Designing a nanobody against an aldolase

The target is an aldolase from Alphaproteobacteria: MSFDDRKKASEKKFEMDQQSMFKIEARASKLIGAWAAEKMGLEGDAIAEYAKEVVVANLDEPGYDDVKRKLMGDFSEYEVSVSEHEIDHMIIKFVEMATEQVLQDTKG

The starting nanobody, numbered sequentially rather than by an antibody scheme: QVQLVESGGGLVQAGGSLRLSCAASGFIFDADVLAWYRQAPGKEREWVAAILLDTGKTKYADSVKGRFTISRDNAKNTVYLQMNSLKPEDTAVYYCYVLSDDTYWGQGTQVTVSA

All structures and binding effects described here are predicted by computation, not measured in a laboratory.

1. What does L52I, in the binder's CDR2, do to the starting design? Prediction: Affinity is higher. Leu52 lies against the target's Lys52 and Val56, and isoleucine keeps both while adding Glu53. The two side chains are the same size, so branching nearer the backbone probably gives a better fit against this helix. This design becomes the reference, on which the next round builds.

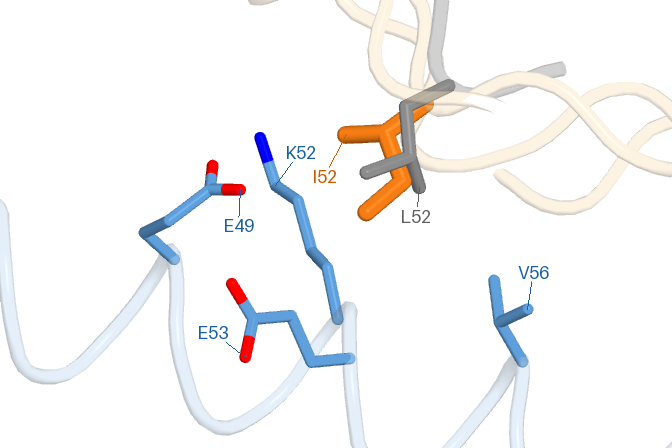
L52I beside target Lys52, Glu53 and Val56, with the old side chain gray, the new one orange and target residues blue. Here and below, any dashes link polar atoms that lie close in one sampled model; the text goes by what most predictions agree on, which may be fewer bonds.

2. How does D32N in CDR1 fare? Prediction: The replacement is expected to diminish binding. Asp32 forms salt bridges with the target's Lys30 and Lys52, whereas neutral asparagine only grazes Lys52. The binder's Asp101 picks up Lys30, apparently without making up the loss, though this one comparison cannot show that position 32 requires an acid. The reference stays.

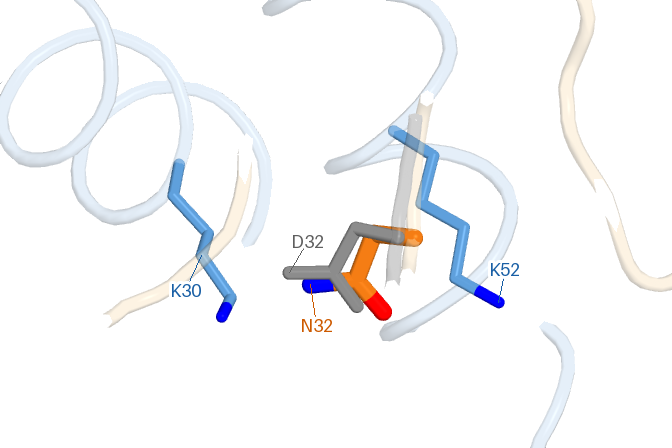
D32N with target Lys30 and Lys52.

3. What happens with I52V in CDR2? Prediction: Affinity is lower, so Ile52 stays. Valine still meets the target's Lys52 but loses Glu53 and Val56. It branches like isoleucine but is one carbon shorter, which suggests that this position needs reach as well as shape.

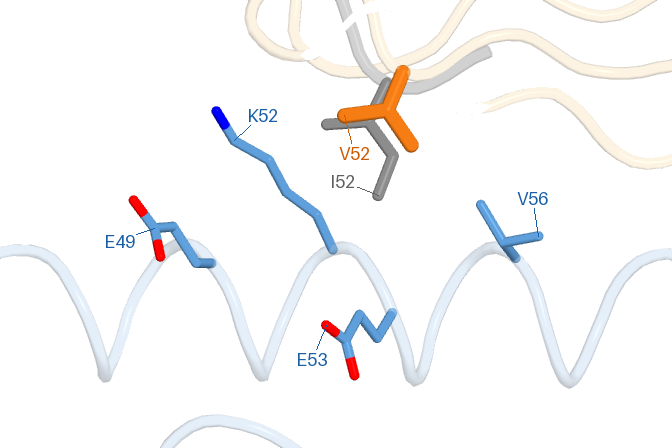
I52V with target Lys52, Glu53 and Val56.

4. What follows from F29S/D32G in CDR1 together with D102G in CDR3? Prediction: Affinity is much lower, and the reference stands. No reliable placement of the binder emerges, so its new contacts are unknown. The set removes Asp32's salt bridges and the one from Asp102 to the target's Lys23. Phe29 has no lasting target contact but may support its own loop. Any of these could matter.

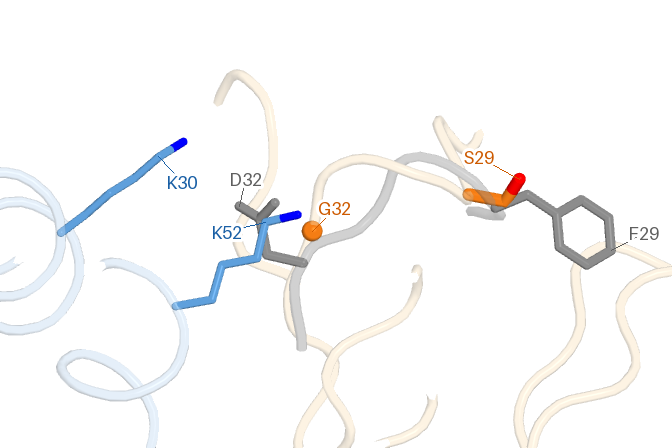
D32G and F29S with target Lys30 and Lys52.

5. How does D32K/I52V/T103S, spanning all three CDRs, compare? Prediction: The set is expected to diminish binding sharply and is dropped. The modelled complex is too uncertain to read. Lysine puts a positive charge where Asp32 faced target lysines, and serine removes a methyl group from Thr103, which rests on the target's Lys23. Valine at 52 is already unfavorable alone, but each replacement's share here is unknown.

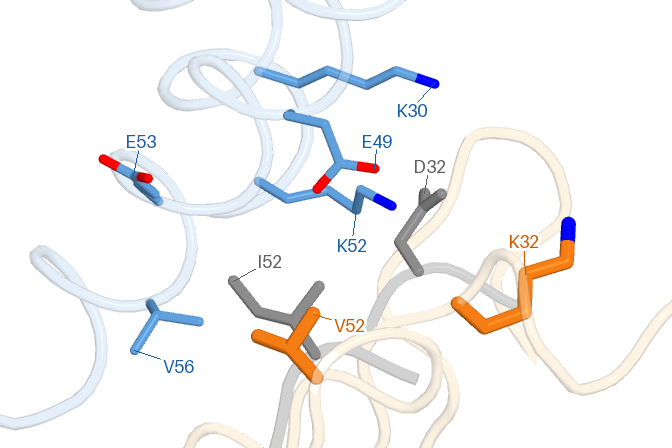
I52V and D32K with target Lys30, Lys52, Glu53 and Val56.

6. What about D32E in CDR1 with A50V/D54W in CDR2? Prediction: Affinity is lower, leaving the reference unchanged. Glu32 keeps the salt bridge to the target's Lys52 but not to Lys30. Val50 touches target Leu59 as well as Val56, and Trp54 lies across target Glu49 and Lys52, giving up Asp54's bridge to the latter. Meanwhile, binder Ile52 loses part of its contact and binder Lys57 loses its bridge to target Glu53. The added bulk may be displacing useful neighbors.

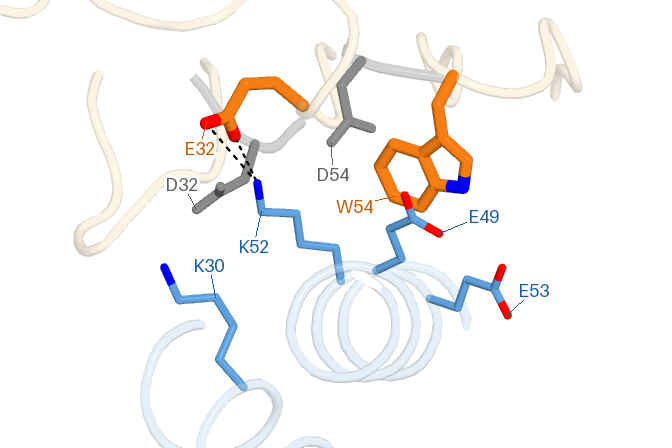
D54W and D32E with target Lys30, Glu49, Lys52 and Glu53.

7. What is the effect of L99F in CDR3? Prediction: It is expected to boost binding. Leu99 sits against the target's Ala26, Lys30 and Val55. Phenylalanine retains these and extends to Arg27, which also gains a backbone hydrogen bond with binder Asp101. The broader ring probably covers this patch of small nonpolar groups and long side-chain stems more fully. Phe99 joins the reference.

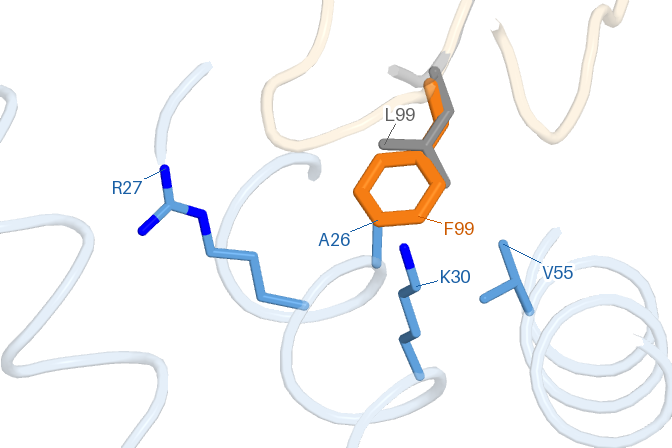
L99F with target Ala26, Arg27, Lys30 and Val55.

8. Where does D32A in CDR1, combined with D101S/T103V in CDR3, lead? Prediction: Affinity is higher, and all three are carried forward. Ala32 gives up the salt bridges to target Lys30 and Lys52, so they are dispensable in this combination, and binder Val33 now leans on that Lys52. Ser101 preserves the backbone hydrogen bond with target Arg27. Val103 keeps threonine's contact with target Lys23 and adds a backbone hydrogen bond. A methyl in place of a hydroxyl may suit the lysine's hydrocarbon stem, but no replacement can be credited separately.

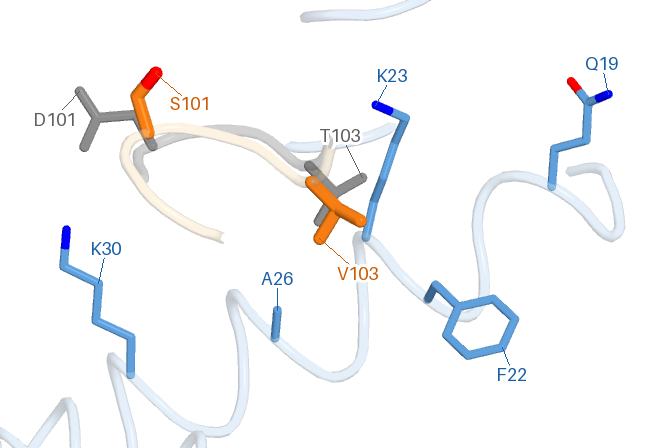
T103V and D101S with target Phe22, Lys23, Ala26 and Lys30.

9. How does the binder respond to V33N/K57Y/S100A, one replacement in each CDR? Prediction: Affinity is far lower, so none is kept. The variant has no dependable position on the target. Asparagine makes position 33 polar where valine met target Lys52 and Val56, and tyrosine cannot reproduce Lys57's salt bridge to target Glu53. These look costlier than changing Ser100, which only brushes target Lys30.

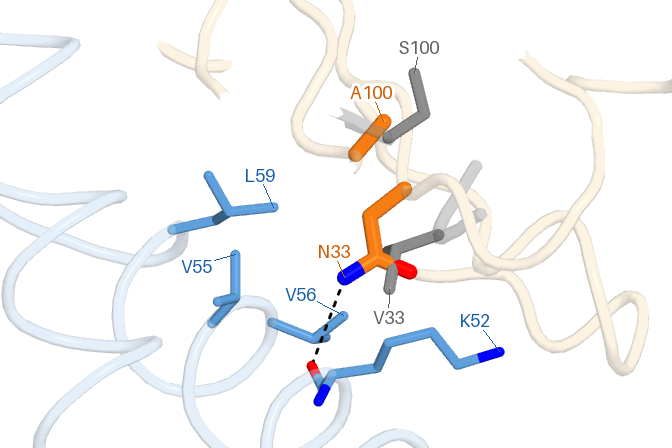
V33N and S100A with target Lys52, Val55, Val56 and Leu59.

10. What does V103E in CDR3 bring? Prediction: It is expected to diminish binding greatly, and Val103 remains. With no trustworthy model of the complex, the explanation must come from valine's surroundings. Glutamate might seem a natural partner for the target's Lys23, but valine nestles against that residue, near target Phe22. A charged group is probably hard to accommodate in such a snug spot.

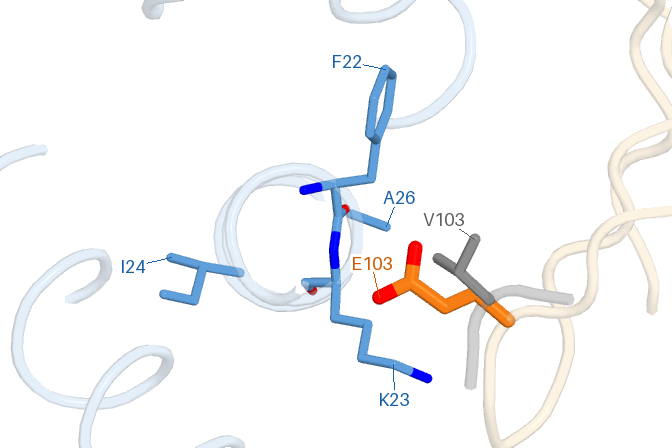
V103E overlaid on the reference pose, with target Phe22, Lys23, Ile24 and Ala26.

11. What comes of A31Q/K57R/S100D, again one in each CDR? Prediction: Affinity is about the same, and the reference is retained. Positions 31 and 100 stay at the fringes of target Lys52 and Lys30, respectively. Arg57 preserves the salt bridge to target Glu53 and lies closer along it. Elsewhere, binder Glu44 gains a hydrogen bond to target Gln18, while binder Thr55 leaves target Glu49. These small exchanges may simply balance.

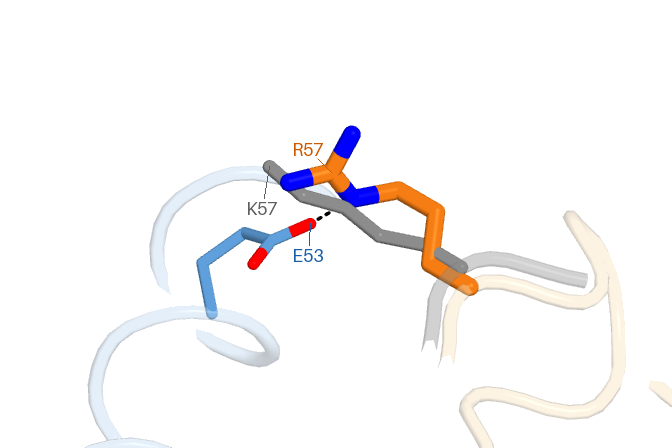
K57R with target Glu53.

12. How do D30N/V33H in CDR1 and D102N in CDR3 perform together? Prediction: Affinity is much lower, and the set is discarded. The binding arrangement cannot be modelled with confidence. Binder Asp30 is peripheral, but histidine puts a larger, polar ring where Val33 met target Lys52 and Val56, and Asn102 lacks the charge that paired with target Lys23. Positions 33 and 102 are plausible culprits, though neither is tested alone.

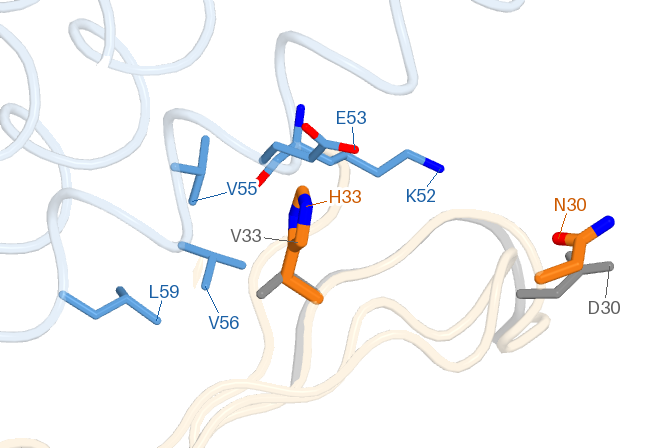
V33H and D30N overlaid on the reference pose, with target Lys52, Val55, Val56 and Leu59.

13. What is the result of D30L/D54S/F99D, across the three CDRs? Prediction: The combination is expected to diminish binding severely and is not adopted. The binder shifts on the target. Leu30 and Asp99 make no steady contact, Ser54 trades aspartate's bridge with target Lys52 for glancing contact with Phe22 and Glu25, and binder Val103 loses its hydrogen bond to target Lys23. Placing a charge where Phe99 covered target Ala26 and Val55 is a likely contributor.

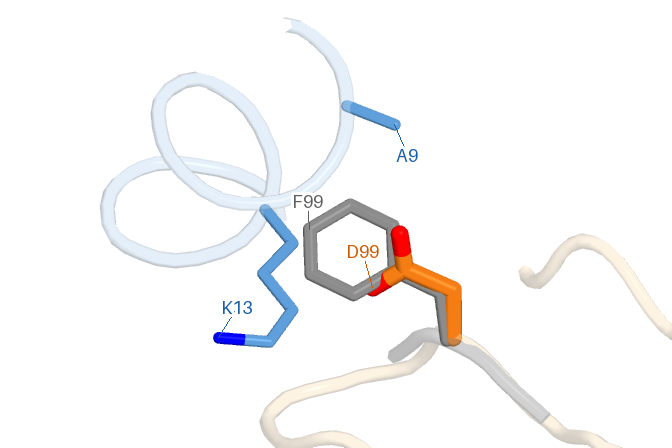
F99D with target Ala9 and Lys13, the reference binder overlaid on the variant's pose.

14. And D30N/T55S/V103L, also spread over the three CDRs? Prediction: Affinity is lower, so the reference holds. Asn30 remains marginal, and Ser55 hydrogen-bonds to the target's Glu49, where threonine simply rested. Leu103 touches target Phe22 and Lys23 but loses valine's backbone hydrogen bond. Although other binder residues gain contact, Tyr37 loses its hydrogen bond to target Leu59 and Asp54 its bridge to target Lys52. The extra packing may not repay these polar losses.

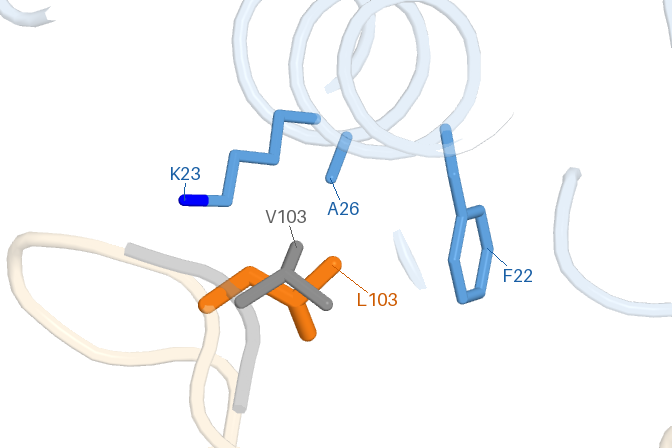
V103L with target Phe22, Lys23 and Ala26.

15. What does A31E in CDR1 do alongside D54R/T55S in CDR2? Prediction: Together they are expected to boost binding, and they enter the reference. Asp54 paired with the target's Lys52 but sat near the like-charged Glu49. Arginine reverses this, forming salt bridges with target Asp45 and Glu49 while accepting Lys52 nearby. Glu31 and Ser55 touch the target only lightly. The match to the acidic patch is the likeliest explanation, although D54R is not tested alone.

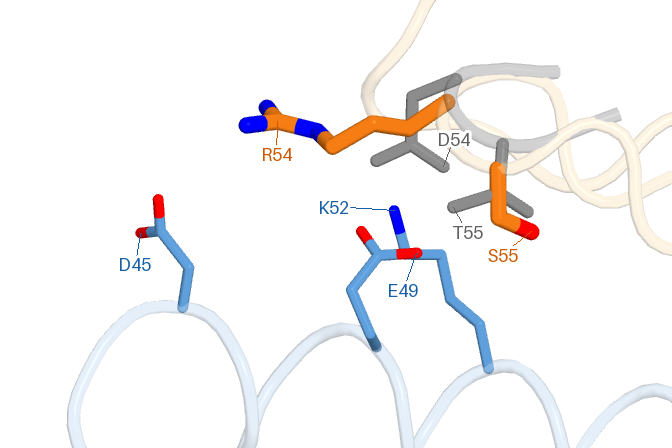
D54R and T55S with target Asp45, Glu49 and Lys52.

16. How does D30L/A35G in CDR1 with Y97I in CDR3 turn out? Prediction: Affinity is far lower, and the reference is unchanged. Leu30 stays at the edge. Tyr97 rested against the target's Leu59 and Ala35 skimmed it, but neither smaller successor holds contact. Binder Tyr37 also loses its hydrogen bond to that residue, and Arg54 its bridge to target Asp45. Despite gains elsewhere, the result suggests that Leu59 needs to stay well enclosed.

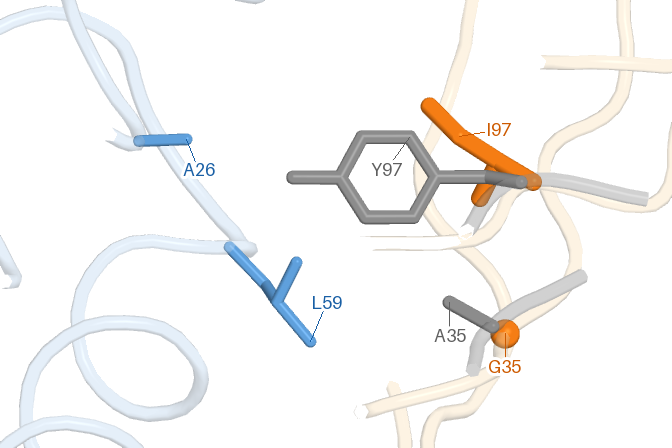
Y97I and A35G with target Ala26 and Leu59.

17. What happens with D30N in CDR1 and R54E/S55P in CDR2? Prediction: The set is expected to diminish binding markedly and is left behind. Asn30 changes little, while Pro55 settles against target Glu49 and Glu53. Glu54 makes a backbone hydrogen bond with target Lys52, but forfeits arginine's salt bridges and brings negative charge near Glu49. This fits a preference for positive charge at 54, though proline may also strain the loop.

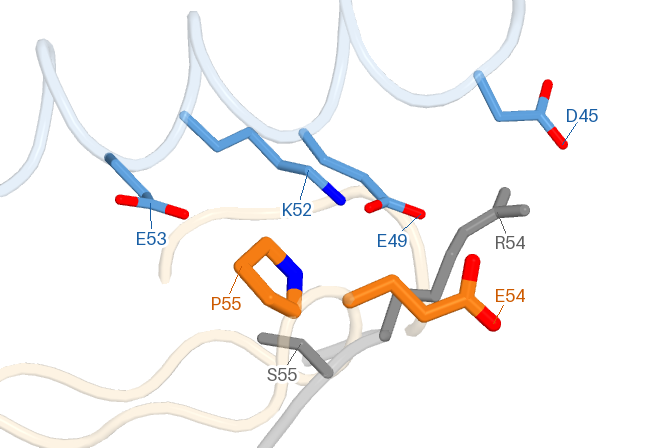
R54E and S55P with target Asp45, Glu49, Lys52 and Glu53.

18. What does A32W in CDR1 do? Prediction: Affinity is lower, so Ala32 is kept. Alanine just brushes the target's Lys52, and tryptophan finds no lasting partner. Elsewhere, binder Arg54 loses its bridge to target Glu49, and Val103 its contact with target Phe22. The ring may disturb the binder indirectly, but its own contacts do not explain the drop.

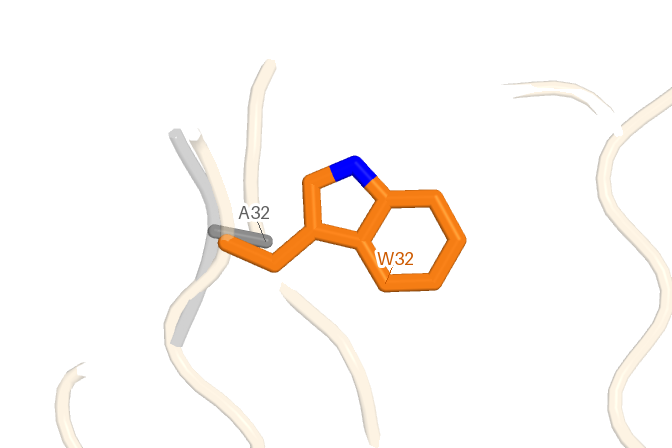
A32W, with no target residue near enough to be drawn.

The best design is the reference from round 15, carrying A31E/D32A/L52I/D54R/T55S/L99F/D101S/T103V. Its modelled interface is confident, and its predicted affinity is much higher than at the start.

Its sequence is: QVQLVESGGGLVQAGGSLRLSCAASGFIFDEAVLAWYRQAPGKEREWVAAIILRSGKTKYADSVKGRFTISRDNAKNTVYLQMNSLKPEDTAVYYCYVFSSDVYWGQGTQVTVSA

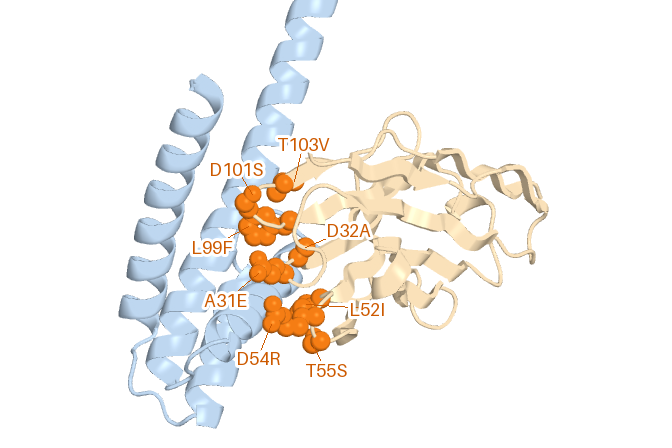
The final complex, with the target pale blue, the binder pale orange and side chains that differ from the start as orange spheres.

What does this target want from a binder? The predictions favor a closely fitted nonpolar center. Binder Ile52, preferred to leucine or valine, joins Val33 and Ala50 around target Val56, while aromatic Phe99 covers target Ala26, Lys30 and Val55. Compact Val103 meets target Phe22 and Lys23. Binder Tyr97 and the framework's Tyr37 and Trp47 surround target Leu59, with Tyr37 and Trp105 also contacting Phe22.

Around that center, the predictions favor matched charges: binder Arg54 for target Asp45 and Glu49, lysine or arginine at 57 for target Glu53, and Asp102 for target Lys23. Alanine serves at 32 in this background. They disfavor glutamate at 103 and tryptophan at 32. On the less direct evidence of combined replacements, they also disfavor polar residues at 33, acids at 54 or 99, neutralizing 57 or 102, and shrinking the side chains around target Leu59.